How can a nanobody grip a mostly helical surface where aromatic and aliphatic side chains lie among amides, charges and exposed backbone? This site, on a family 19 glycoside hydrolase from Dysgonomas, poses the problem of covering nonpolar groups without stranding their polar neighbours. All structures and effects described here are predictions from a model, untested by experiment.

Target: MQISNEQLKRIYPYSIQANRDKYLPFINQYAQAYKVNTYEAICAFLAQIGHESGQLKYVEELATGKAYEGRRALGNTFKGDGVRYKGRGLIQITGRANYTLLSKDLGIDFVANPQLLIEPQNAVLSAFWYWNKHNLNKYATLKEEDFKTITRKINGGLNGYSDRVNIWNKAKEVLK

Starting nanobody: EVQLVESGGGLVQAGGSLRLSCVASGIDLSISLMAWYRQPPGNERDWVATIIFDTTYYADSVKGRFTVSRDNAKNTLYLQMNSLEPEDTATYYCWDIVNKIWGQGTLVTVSS

This is the structural model for those sequences.
Amino acid sequence: MQISNEQLKRIYPYSIQANRDKYLPFINQYAQAYKVNTYEAICAFLAQIGHESGQLKYVEELATGKAYEGRRALGNTFKGDGVRYKGRGLIQITGRANYTLLSKDLGIDFVANPQLLIEPQNAVLSAFWYWNKHNLNKYATLKEEDFKTITRKINGGLNGYSDRVNIWNKAKEVLK
Amino acid sequence: EVQLVESGGGLVQAGGSLRLSCVASGIDLSISLMAWYRQPPGNERDWVATIIFDTTYYADSVKGRFTVSRDNAKNTLYLQMNSLEPEDTATYYCWDIVNKIWGQGTLVTVSS
């Protein structure tokens, strides 16, 4: 399945064309490579990524990351880790622990080079990596309860759930 | 069933060159995320290089000496190894990042 720019605009009406041009080729490439390419899977994926990135507006957290200093759950145990490993990518990979796991799984040293995550190819790649790592295709069933499960696995709760469902419904209508 | 088969290993003198091949079946390398790893004798596997579509990444220890590439028509991944050193002695593996599948490995021995 290949998503057109016009289809993506209808799913993400607040996205600007420059951002769609930048990320869509990688979305199509990695959807195929990671087998997030069924109607059910790509609709759920686009909904979650659309919410997390502000419809492709953000690939780096605007705050400095100081709020993450010393956070044990993030593995931020060295001075400066919160700033160094703030949220990056379309799904906001955050913390030394997540950067380390991403780096090991992909063979790309994001721990030494965290800025690599804002490059368009990697910003998209990390989102598909997260989806694959957590086996989220399993829950891409078009049932709302399964969409809640995906939301909890990405967000830790149901923050922004209505926005995710709104985008999900747009994706389902546009890609049918 | 994804299968990866490495070849091209052997004995080579320090300063020499070798080209390793990884022939893939059950996947299309043109849309795959692939890496090379190596396991020195008695040690853990170390990352060597990654190729993701048209972008390549290299470990500092091999940067400038090794080049990863692929031939999509032959569905084959390559590792060109130049200026080989004794510390490059290892079993080399190709790795399918998404499917998490290793090849069987090919042994490279670099003599002084």

Numbering is sequential along each chain, not by an antibody scheme, and residues are the binder's unless assigned to the target. Each mutant is made from and compared with the working design, the best so far.

## Mutant 1: F53R and Y57I

In CDR2, F53 rests on target Q29 and Y30, while Y57 lies against target I108 and hydrogen-bonds to target N122. Replacing these rings with arginine and isoleucine is predicted to destabilize the complex greatly. No reliable pose emerges. Lost aromatic packing is a plausible cause, but the edits cannot be separated.

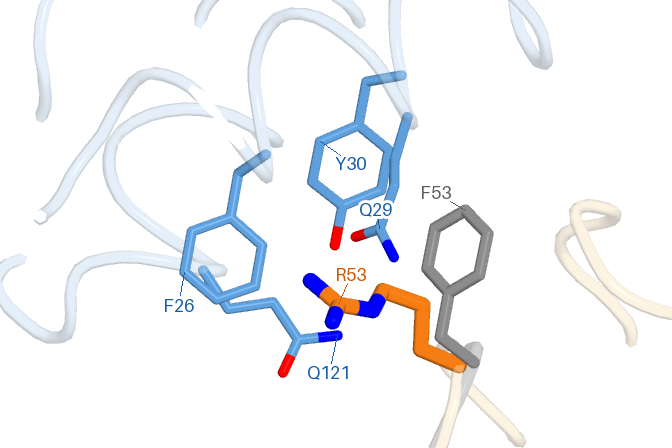
F53R overlaid on the earlier pose, with the old side chain gray, the new one orange, and target F26, Q29, Y30 and Q121 blue. These views use one predicted model apiece and draw its polar contacts as dashes; the description keeps to bonds found in a majority of the models.

## Mutant 2: I52W and Y57V

I52W enlarges a CDR2 residue that touches target Y30 and bonds through its backbone to target Q121; Y57V removes the ring beside target I108. The pair scores far below the working design and cannot be placed with confidence. Crowding at 52 or lost contact at 57 could be responsible.

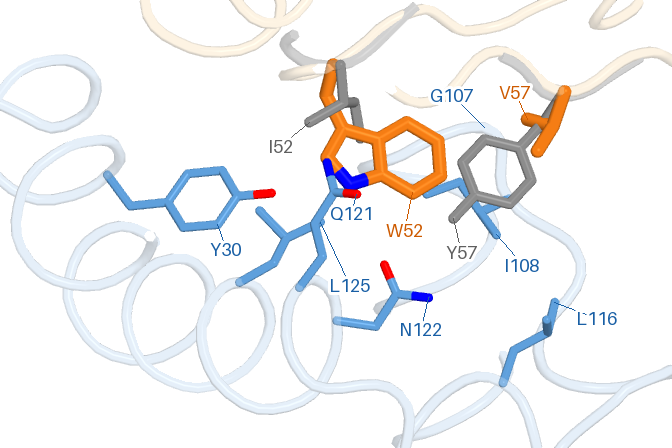
I52W and Y57V overlaid on the earlier pose, near target Y30, I108, Q121 and N122.

## Mutant 3: N99D

N99, in CDR3, only grazes target K35. Turning its amide into a carboxylate is predicted to strengthen binding, and N99D is kept. D99 forms a salt bridge with that lysine, which apparently outweighs the hydrogen bonds lost from T50, I52 and Y57 to target G107, Q121 and N122, respectively.

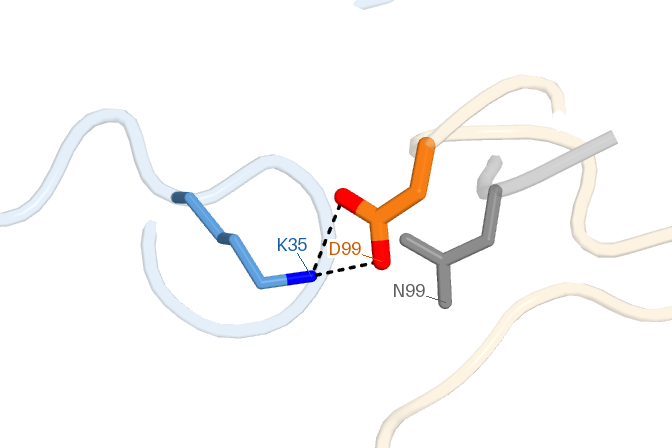
N99D beside target K35.

## Mutant 4: F53Q

F53Q puts a flexible amide in place of the ring on target Q29 and Y30. The result is a predicted loss. Q53 still meets target Q29 but leaves the tyrosine, suggesting that contact between the two aromatic residues matters.

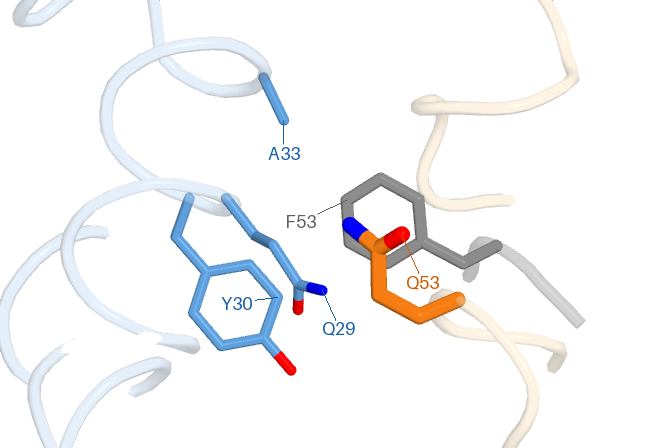
F53Q with target Q29, Y30 and A33.

## Mutant 5: I27Q and L33I

Both edits fall in CDR1, where I27 has no lasting target contact and L33 now leans on target Y34. Together they are predicted to improve binding, and both are carried forward. Q27 remains unengaged, whereas I33 reaches target Y30, A33 and Y34. Branching nearer the backbone probably fits this helix better, although L33I is not tested alone.

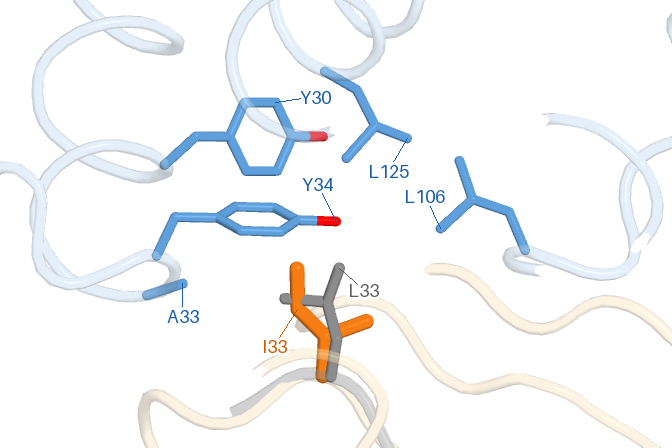
L33I among target Y30, A33, Y34, L106 and L125.

## Mutant 6: V98F and D99E

In CDR3, V98F enlarges the residue against target Y34, and D99E lengthens the acid paired with target K35. A large predicted loss follows, with no dependable pose. The ring may be too bulky, or the longer acid may fit poorly.

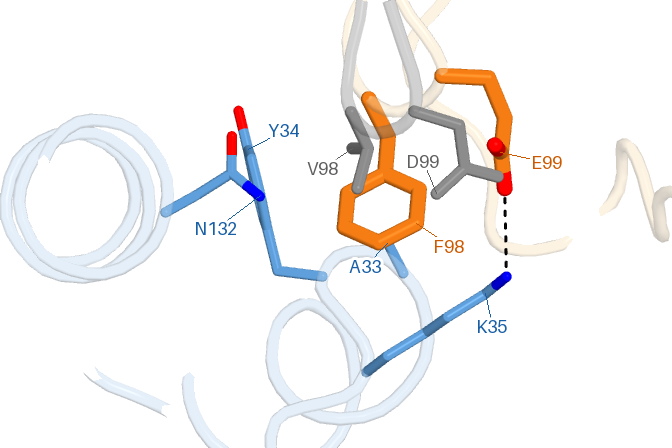
V98F and D99E with target A33, Y34, K35 and N132.

## Mutant 7: T55N and Y57N

Two CDR2 residues become asparagine: T55, by now without a steady partner, and Y57, which covers target I108. This mutant scores above the working design and replaces it. N55 stays free, N57 settles against target G107, and I52 shifts from target Y30 to target L106 and L125. That aliphatic packing may explain the gain, though neither edit can be credited individually.

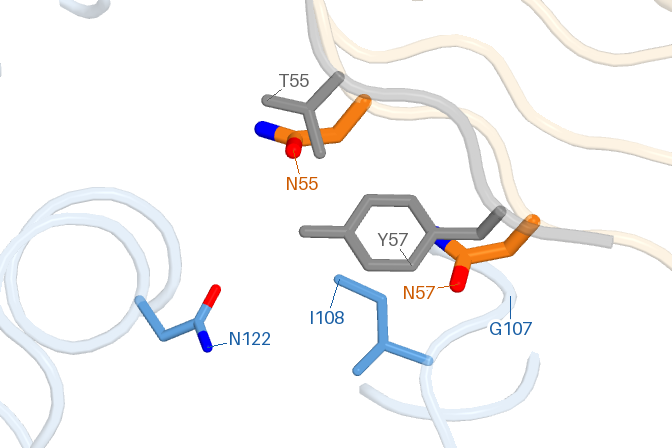
T55N and Y57N near target G107, I108 and N122.

## Mutant 8: N57L and I97D

N57L removes the amide beside target G107. I97D adds charge at a CDR3 position that brushes target Y34, D105, L106 and N132. The edits are predicted to impair binding severely, and the pose becomes uncertain. An acid may be unwelcome near target D105 and its nonpolar neighbours, but N57L could also contribute.

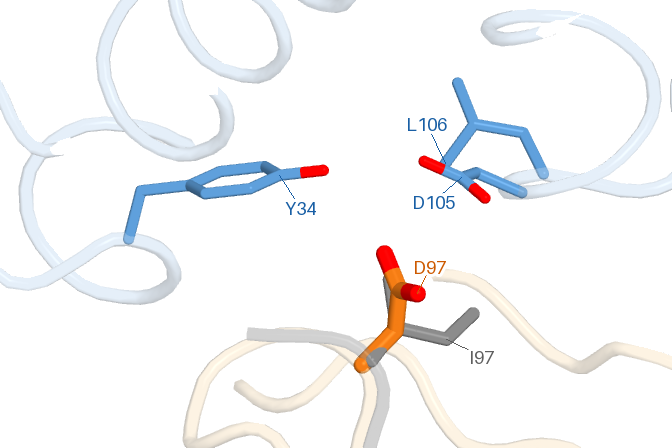
I97D overlaid on the earlier pose, near target Y34, D105 and L106.

## Mutant 9: F53H and D99E

F53, now spanning target Q29, Y30 and A33, becomes histidine, while D99, paired with target K35, becomes glutamate. Binding is predicted to weaken sharply. E99 preserves the salt bridge. H53 hydrogen-bonds to target Q29 but gives up the other two residues, and T50 loses its bond to the backbone of target L106. Reduced nonpolar packing seems likely to matter, without ruling out a cost from D99E.

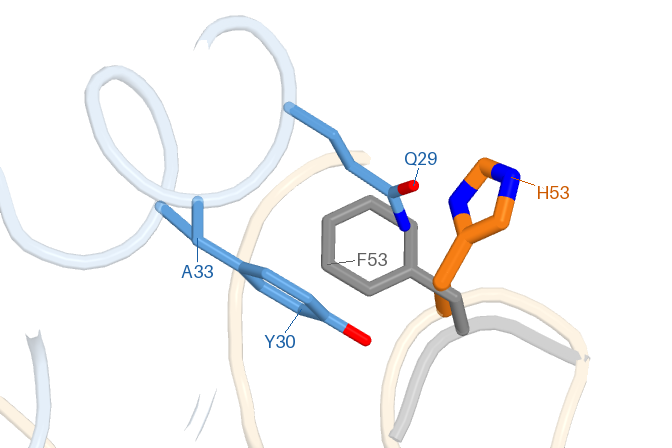
F53H beside target Q29, Y30 and A33.

## Mutant 10: I33W and F53H

I33W places an indole where isoleucine meets target Y30, A33 and Y34, and F53H alters the adjoining contact with target Q29, Y30 and A33. The combination is predicted to destabilize the complex greatly. Without a trustworthy pose, overcrowding of this helix by tryptophan is only a conjecture.

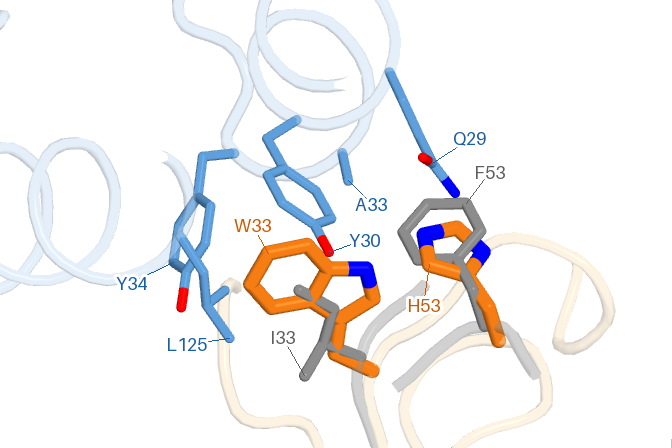
I33W and F53H with target Q29, Y30, A33, Y34 and L125.

## Mutant 11: I52Q and F53Y

I52Q makes the partner of target L106 and L125 polar; F53Y adds a hydroxyl to the ring on target Q29, Y30 and A33. The mutant scores far below the working design. Q52 retains only target L125, both Y53 and I33 miss target A33, and T50 loses its hydrogen bond. New contacts, from I97 to target D105 and from K100 to target N132 and N135, apparently cannot offset the poorer hydrophobic fit.

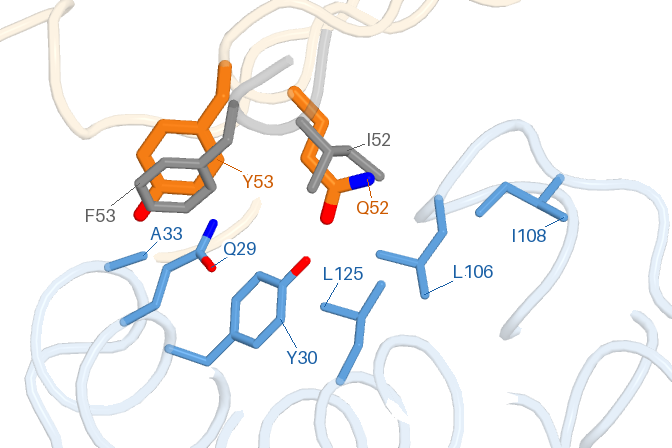
I52Q and F53Y with target Q29, Y30, A33, L106 and L125.

## Mutant 12: I31T and F53P

I31T changes the CDR1 residue on target Q32, and F53P removes the aromatic ring from target Q29, Y30 and A33. The predicted loss is large. T31 keeps its partner, but P53 merely skims the helix and the T50 hydrogen bond disappears, although D54 gains one to target Q29. Proline probably covers too little surface and may reshape the loop.

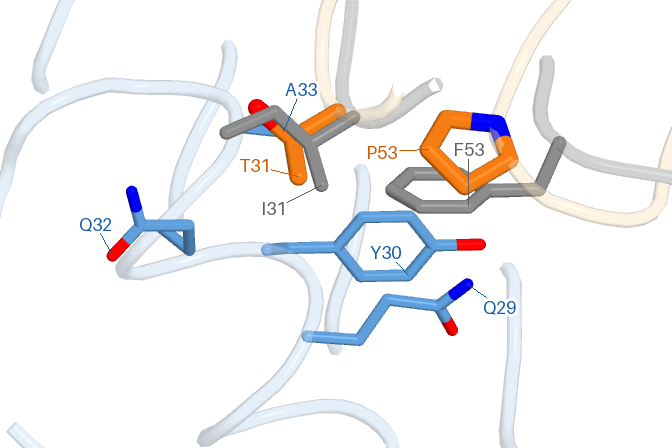
I31T and F53P against target Q29, Y30, Q32 and A33.

## Mutant 13: I33V and D99S

I33V trims the side chain on target Y30, A33 and Y34, while D99S removes the charge facing target K35. This is predicted to weaken binding greatly. V33 reaches only target Y34, S99 has no stable partner, and I52 trades target L106 for target Y30. Thinner packing and the missing salt bridge may both count.

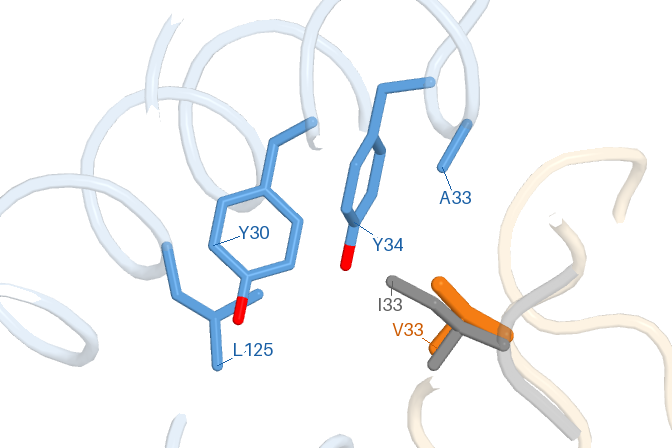
I33V among target Y30, A33, Y34 and L125.

## Mutant 14: I31L and N57F

I31L moves a branch beside target Q32, and N57F substitutes a ring for the amide on target G107. The pair scores far below the working design. L31 holds the same contact, but F57 lies on target I108, and I52 leaves target L106 and L125 for target Y30. This resembles the arrangement with Y57, suggesting that a ring here keeps I52 from the leucines.

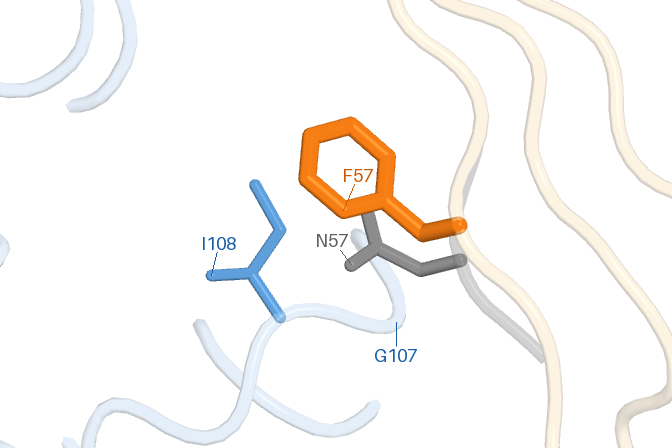
N57F beside target G107 and I108.

## Mutant 15: T50Y and I97N

T50, in CDR2, nestles against target L106 and bonds to its backbone; I97 lightly touches target Y34, D105, L106 and N132. Substituting tyrosine and asparagine is predicted to impair binding severely. Both new residues hydrogen-bond to the backbone of target D105, N97 also to target Y34, and N57 to target G107. However, the bond to target L106 is gone, and I52 again leaves the leucines. The added polar contacts seem a poor exchange.

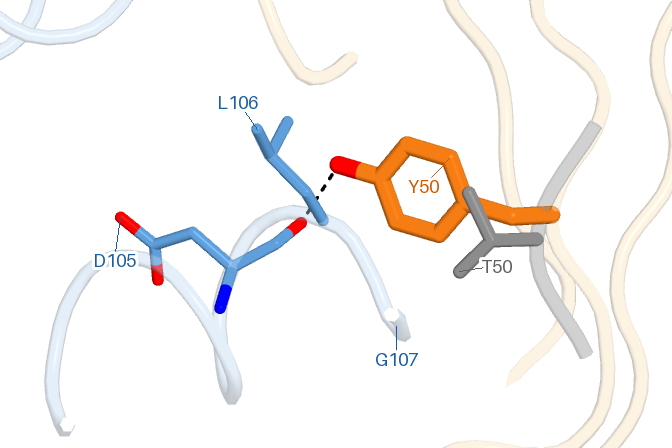
T50Y with target D105, L106 and G107.

## What the target asks of a binder

The best design is mutant 7, which carries I27Q, L33I, T55N, Y57N and N99D. It scores far above the start, with a confidently modelled interface.

Final nanobody: EVQLVESGGGLVQAGGSLRLSCVASGQDLSISIMAWYRQPPGNERDWVATIIFDNTNYADSVKGRFTVSRDNAKNTLYLQMNSLEPEDTATYYCWDIVDKIWGQGTLVTVSS

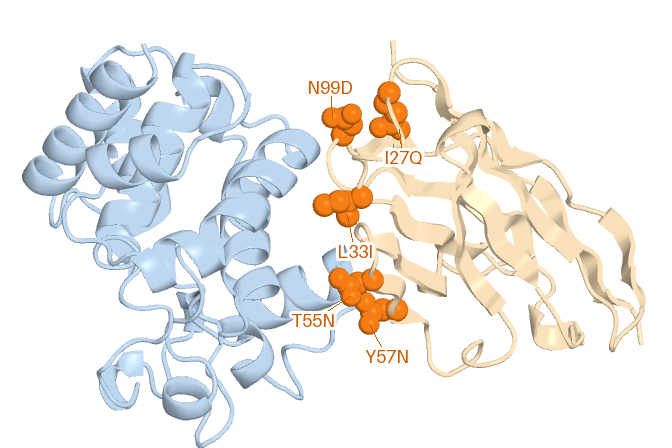
The final complex, with the target pale blue, the binder pale orange and side chains changed from the start as orange spheres.

The predictions favor closely fitted nonpolar side chains at the centre: phenylalanine at 53 and isoleucine at 33 over the helix bearing target Y30, A33 and Y34, and isoleucine at 52 against target L106 and L125. Around them, they favor threonine at 50 for the backbone of target L106, a small asparagine at 57 beside target G107, and aspartate at 99 opposite target K35. I31, W47, V98 and K100 complete the interface at target Q32, G107, Y34 and N132, respectively.

Only the preferences at 53 and 99 rest on single edits. The predictions disfavor a polar replacement for F53 and, less certainly, extra bulk at 33, 50, 52 or 98, a shorter side chain at 33, a ring at 57, and polar residues at 52 or 97. Above all, they argue against buying new hydrogen bonds at the expense of hydrophobic packing.